Biochemist: The target is the ATP-dependent Clp protease adapter protein ClpS from Gammaproteobacteria.

Target sequence: MAEDRFSTGTLELEEAETKVDRPPLFTVVFFNDDFTPMEFVVYVIQKFFGYDHAKSTEVMLQIHNKGKGYCGAFSQEIAETKSQQINQFSKENEHPLKTDIEELGKD

Starting minibinder: SEEARRRRRRIERLERGLEFERELAELIEARRRAAEREGGEDAEEELAFLARMQRRSRRFRRRIRRQLRELRAAQ

A model of the two together, with the target as the first chain:
């Protein structure tokens, strides 16, 4: 009977396995604004994510076309750190560029 | 002096920004021509987006040129 409870508990965990299949990943989201120079946005993307010029420019164009653009896939903690560093760097350079994080695979 | 070095760095950043905007304008024009050749509903969306980017680039170029004039006049 106790072994059945462990087995049943295990089965319930298996039914919740979608919750533990893999830890969620997060991306850094850039938001469009009308004041940050486009060259600065490209530079930030290259600096913080290591994308080349062509890819960074494509992301920048997407930010302006769609209102936001996405960089990378990280653990939540790492994505938060990158977002905070980018926002601070932008502030230091007197630009209103903002980022946040968003869980990948969610709407 | 520290202020003179700071002003030179700002001028250099603005000059790089202006060069970036000029290169972007060339990219936008090339994409515009490709979209016009392709046509269709997807091309119309692309052309509208590219027009917005051209207007934004022109605004930034004007702003950069104004700032360069101001910094250079302060020398």
């Amino acid at each position: 009977m106790a072994e059945d409870r462990f087995s049943t508990g295990t089965l319930e965990l298996e039914e919740a396995e979608t919750k533990v299949d893999r830890p969620p990943l997060f991306t850094v989201v850039f938001f469009n604004d009308d004041f940050t120079p486009m060259e600065f946005v490209v530079y930030v993307i290259q600096k913080f994510f290591g994308y080349d010029h062509a890819k960074s420019t494509e992301v920048m164009l997407q930010i302006h076309n769609k209102g936001k653009g996405y960089c990378g896939a990280f653990s939540q903690e790492i994505a938060e750190t990158k977002s905070q560093q980018i926002n601070q760097f932008s502030k230091e350079n007197e630009h209103p560029l903002k980022t946040d994080i968003e869980e990948l695979g969610k709407d | 002096s520290e202020e003179a070095r700071r002003r030179r760095r700002r001028i250099e950043r603005l000059e790089r920004g202006l060069e970036f905007e000029r290169e972007l304008a060339e990219l936008i024009e090339a994409r515009r021509r490709a979209a016009e050749r392709e046509g269709g509903e997807d091309a119309e969306e692309e052309l509208a987006f590219l027009a917005r980017m051209q207007r934004r680039s022109r605004r930034f170029r004007r702003r950069i040129r104004r700032q360069l004039r101001e910094l250079r006049a302060a020398q």

All structures and binding effects here are computed predictions, not experimental findings.

Where does the binder's Phe49His variant land relative to the starting design, our first baseline?

Structural biologist: Far below it in predicted binding. Phe49, on the binder's second helix, rests against the target's Leu61, His64 and Asn65. The histidine candidate has no reliable modelled pose, so I can only infer that a smaller, more polar ring suits this patch poorly.

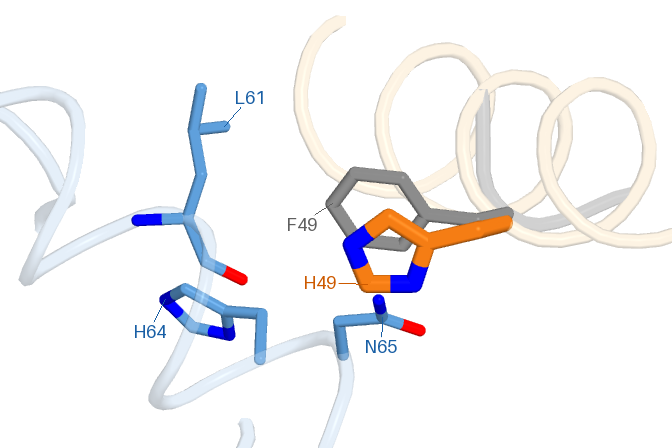
Phe49His is overlaid on the baseline pose, with the old side chain gray, the new one orange, and target Leu61, His64 and Asn65 blue. Only one of the repeated predictions is pictured each time, with dashes for its possible hydrogen bonds; the text goes by what most predictions agree on, which may be fewer bonds.

Biochemist: Will Arg52Tyr let the binder engage the target more strongly?

Structural biologist: No, less strongly, the predictions say. Arg52, on the second helix, only grazes the target's Asn65. The tyrosine candidate cannot be placed with confidence, and that faint original contact does not explain the loss.

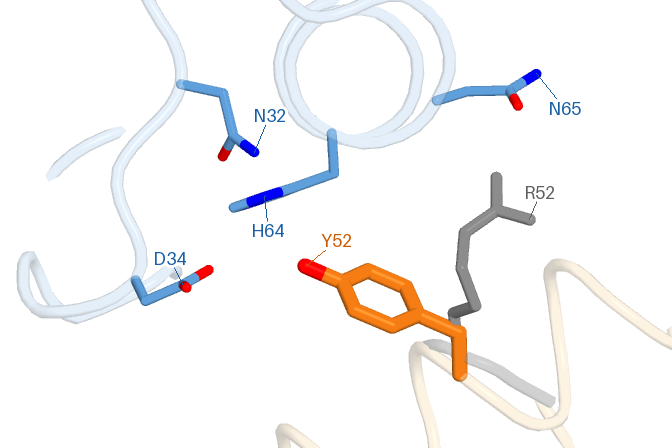
Arg52Tyr is shown with target Asn32, Asp34, His64 and Asn65.

Biochemist: Is the Arg31Ile version a better binder than the baseline?

Structural biologist: No, it is predicted to be a far poorer one. Arg31, on the first helix, just brushes the target's Leu61. Isoleucine removes both charge and reach, but with no trustworthy pose for this candidate, the contacts leave the large drop unexplained.

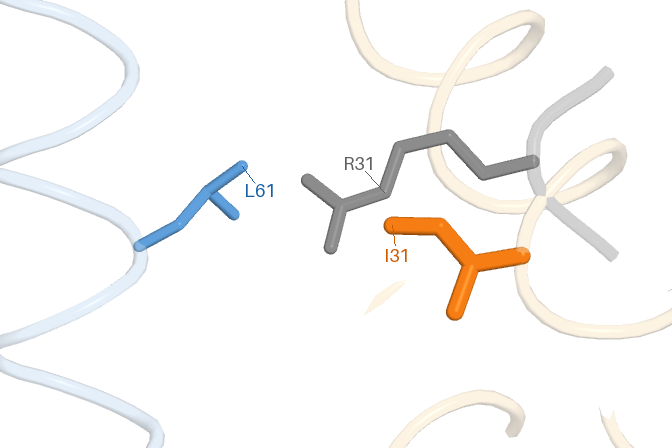
Arg31Ile is shown beside target Leu61.

Biochemist: Does Leu24Phe reduce how well the binder holds onto the target?

Structural biologist: No, the predicted hold is essentially unaffected. Leu24, on the first helix, lies against the target's Met38, and phenylalanine also reaches Met60 and Leu61. The larger hydrophobic group seems to fit without offering any clear advantage, so leucine stays.

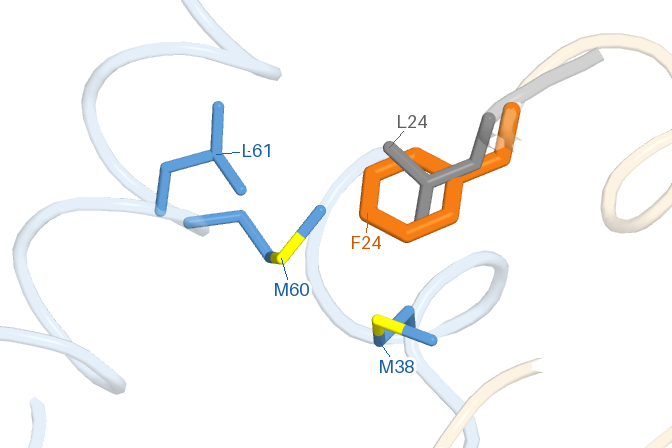
Leu24Phe is shown with target Met38, Met60 and Leu61.

Biochemist: Where does Phe60Ile land relative to the baseline?

Structural biologist: Below it in the predictions. Phe60, on the second helix, sits against the target's Pro37, while the isoleucine candidate has no dependable pose. Aromatic faces often pair well with proline rings, and a smaller, branched side chain may be unable to copy that.

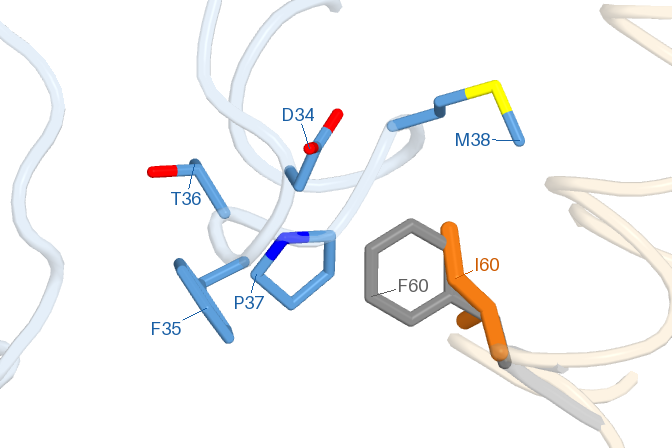
Phe60Ile is overlaid on the baseline pose beside target residues Asp34 through Met38.

Biochemist: Will Arg56Met make the binder engage more strongly?

Structural biologist: Yes, far more strongly, as modelled. Arg56, on the second helix, forms a salt bridge with the target's Asp34 and hydrogen bonds to the backbone of Asp33 and Thr36. Methionine gives these up but keeps the packing against Asp34, Met38 and His64. Perhaps those polar bonds do not repay the cost of stripping water from arginine, whereas methionine fills the space without burying a charge. This candidate becomes the baseline.

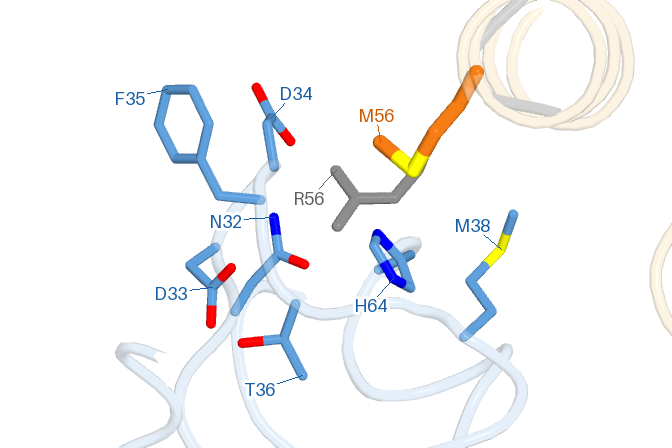
Arg56Met is shown with target residues Asn32 through Thr36, Met38 and His64.

Biochemist: Does Phe49Gln make a better binder than this new baseline?

Structural biologist: No, a much poorer one is expected. Phenylalanine covers the target's Leu61, His64 and Asn65, and with glutamine no convincing pose emerges. Since histidine also fares badly, this patch probably needs a large nonpolar surface from the binder.

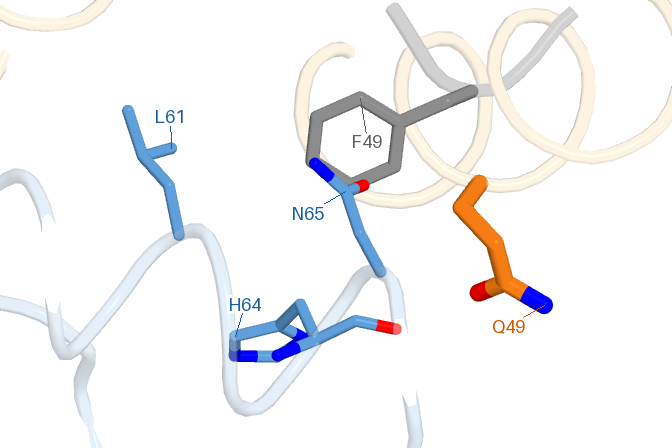
Phe49Gln is shown with target Leu61, His64 and Asn65.

Biochemist: Does Glu21Asp loosen the binder's hold?

Structural biologist: Yes, the computed hold is reduced. Glu21, on the first helix, skims the target's Met38, while aspartate, equally charged but shorter, makes no lasting target contact. The binder's Phe20 meanwhile gains packing against target Met60, so the contacts give no clear reason for the decline.

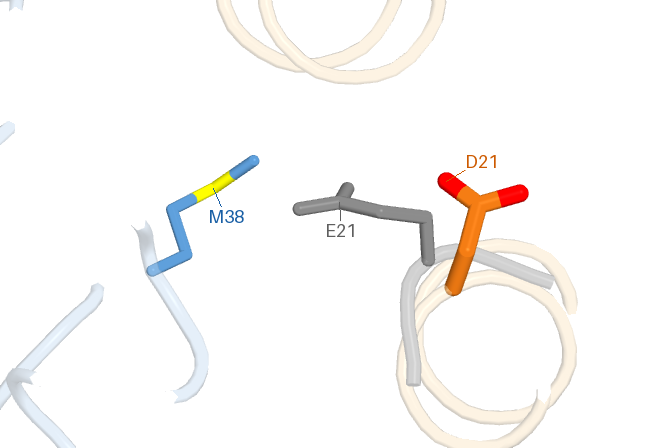
Glu21Asp is shown beside target Met38.

Biochemist: Where does Ile28Leu stand against the baseline?

Structural biologist: Above it in predicted binding. Ile28, on the first helix, has no consistent contact with the target, whereas leucine lightly touches its Leu61. That is little to explain a gain, though leucine's greater preference for helices may also help. The replacement joins Arg56Met in the baseline.

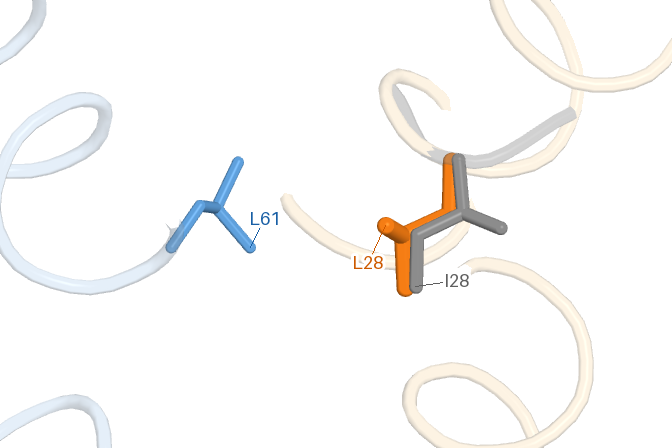
Ile28Leu is shown beside target Leu61.

Biochemist: Will Phe20Trp let the binder engage the target more strongly?

Structural biologist: No, far less strongly, by prediction. Phe20, on the first helix, nestles among the target's Met38, Glu39, Val42 and His53. Tryptophan trades Met38 for Thr57, and the binder's Met53 loses Met38 too. Binder Glu21 gains packing and a backbone hydrogen bond with target Glu39, but the bulkier ring seems to disturb the fit around Met38.

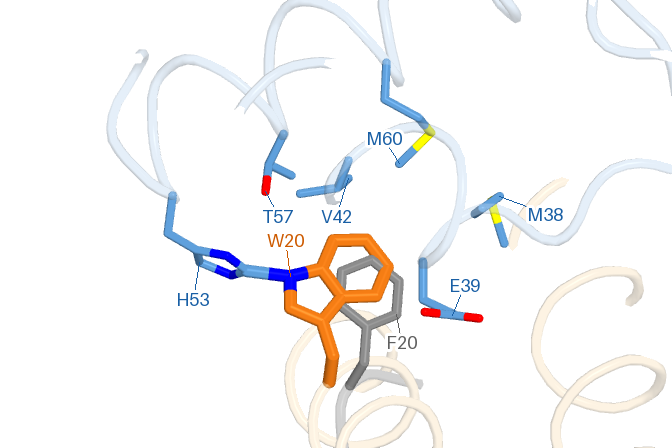
Phe20Trp is shown with target Met38, Glu39, Val42, His53, Thr57 and Met60.

Biochemist: Is the Arg31Lys candidate a better binder than the baseline?

Structural biologist: No, they are predicted to be on par. In the current baseline, Arg31 forms a salt bridge with the target's Glu58, and lysine preserves it. Together with the isoleucine result, this suggests that a long, positive side chain is what matters here. Arginine stays.

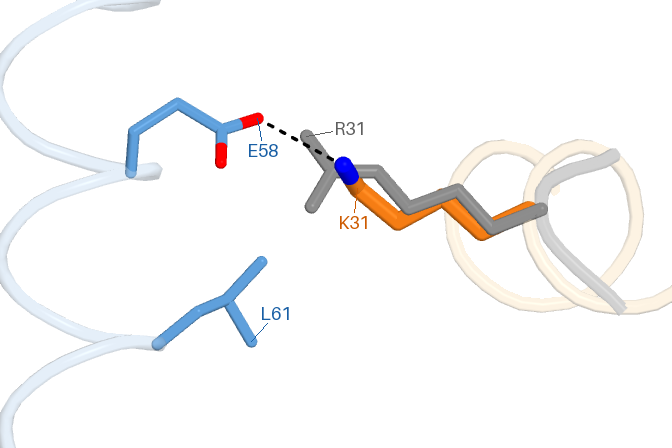
Arg31Lys is shown with target Glu58 and Leu61.

Biochemist: Does Phe20Leu reduce the hold on the target?

Structural biologist: Yes, the modelled hold is greatly reduced. Leucine keeps the contact with the target's Glu39 but loses Met38, Val42 and His53, and binder Met53 comes away from target Leu61. Binder Glu21 again picks up packing and a backbone hydrogen bond with Glu39, apparently too little to make up for an underfilled site.

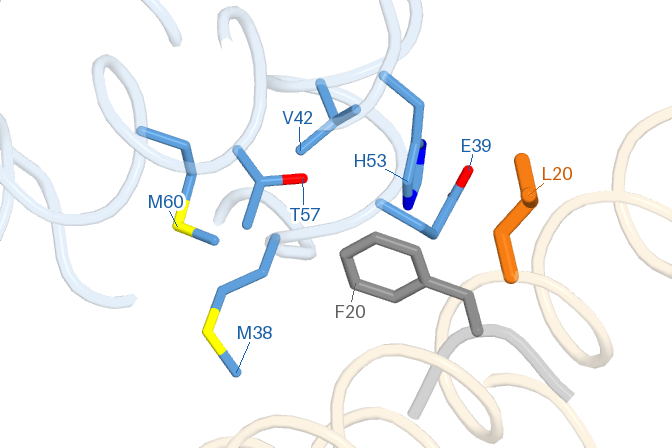
Phe20Leu is shown with target Met38, Glu39, Val42, His53, Thr57 and Met60.

Biochemist: Where does Phe20Tyr land relative to the baseline?

Structural biologist: Below it, as computed. Tyrosine retains phenylalanine's contacts, adds the target's Met60 and forms a hydrogen bond to Thr57, so the contacts alone do not explain the loss. The hydroxyl may cost more to remove from water than its new bond returns.

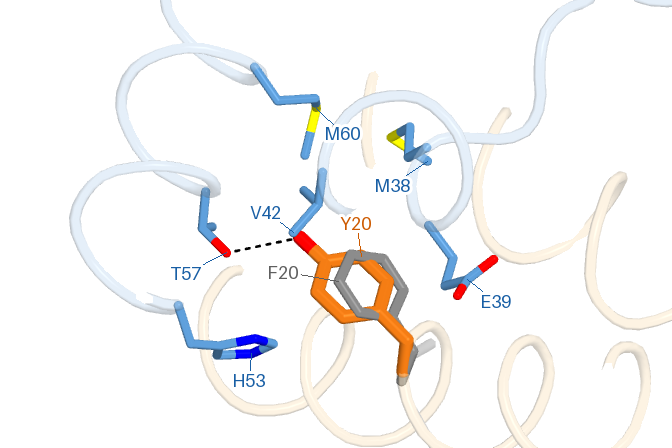
Phe20Tyr is shown with target Met38, Glu39, Val42, His53, Thr57 and Met60.

Biochemist: Will Leu24Arg give stronger engagement?

Structural biologist: No, the predicted engagement is much weaker. Leu24 now lies against the target's Met38 and Met60, and the arginine candidate cannot be positioned reliably. Because phenylalanine is tolerated here, the likelier problem is placing a charge against these methionines, rather than size alone.

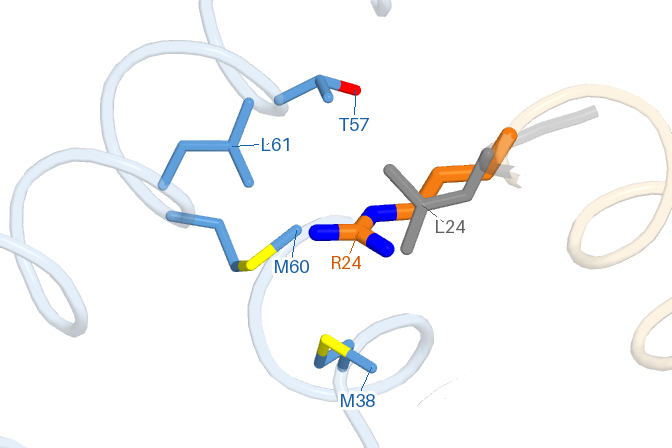
Leu24Arg is overlaid on the baseline pose with target Met38, Thr57, Met60 and Leu61.

Biochemist: Is the Leu27Ile version a better binder?

Structural biologist: No, it is expected to be far poorer. Leu27, on the first helix, makes glancing contact with the target's Thr57 and Leu61. Isoleucine brushes His53 and Thr57 instead, and the salt bridge from binder Arg31 to target Glu58 disappears. Branching next to the backbone may shift how this stretch of helix sits.

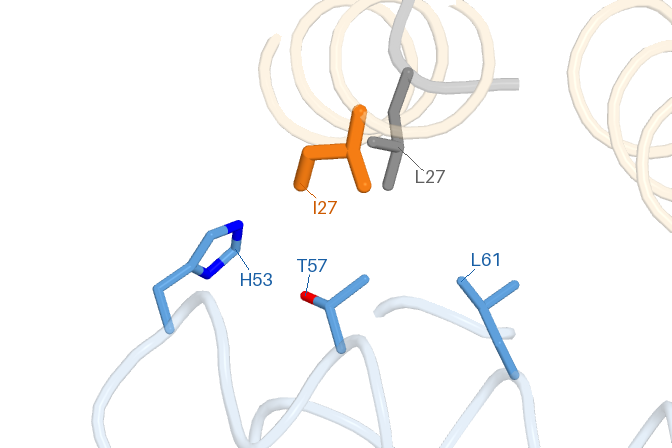
Leu27Ile is shown with target His53, Thr57 and Leu61.

Biochemist: Does Phe60Trp weaken the binder's hold?

Structural biologist: No, the predicted hold becomes firmer. Phe60 now meets the target's Pro37 and Met38, while tryptophan rests on Pro37 alone. No new contact accounts for the gain, but a broader aromatic face may cover the proline better, which would also fit the loss with isoleucine. This replacement is kept.

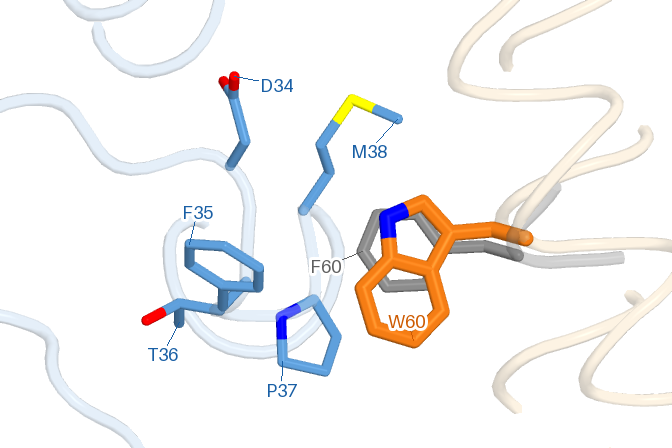
Phe60Trp is shown beside target residues Asp34 through Met38.

Biochemist: Which design comes out best overall?

Structural biologist: The one carrying Ile28Leu/Arg56Met/Phe60Trp. It is predicted to bind far better than the starting design, and its interface is modelled with confidence.

Final sequence: SEEARRRRRRIERLERGLEFERELAELLEARRRAAEREGGEDAEEELAFLARMQRMSRRWRRRIRRQLRELRAAQ

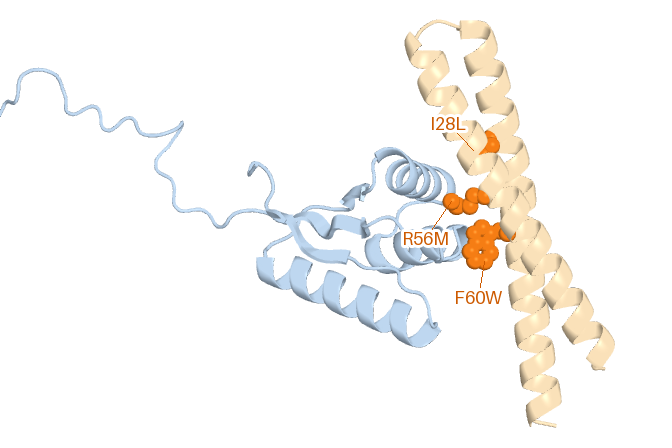
The whole final complex is shown with the target pale blue, the binder pale orange and the Ile28Leu/Arg56Met/Phe60Trp side chains as orange spheres.

Biochemist: What does this target want from a binder?

Structural biologist: The predictions favor a closely fitted, mostly nonpolar face spread across both binder helices. On the first, they prefer phenylalanine at position 20, against the target's Met38, Glu39, Val42 and His53. Position 24 takes a hydrophobic group, leucine or phenylalanine, against target Met38 and Met60. Leucine is favored over isoleucine at 27 and 28, and arginine or lysine at 31 can pair with target Glu58.

On the second helix, they favor Phe49 over the target's Leu61, His64 and Asn65, uncharged Met56 against Met38 and His64, and a broad aromatic ring at 60 on Pro37. Binder Met53 also packs against target Leu61 and His64, though no candidate tests it, and binder Arg52 forms a hydrogen bond to the backbone of His64 in the final model.

The predictions argue against polar replacements at binder position 49, arginine at 24, tyrosine at 52, isoleucine at 31 or 60, shortening Glu21, and making Phe20 larger, smaller or more polar. Extra hydrogen bonds do not guarantee better predicted binding, and residues with only faint contacts are not necessarily free to change.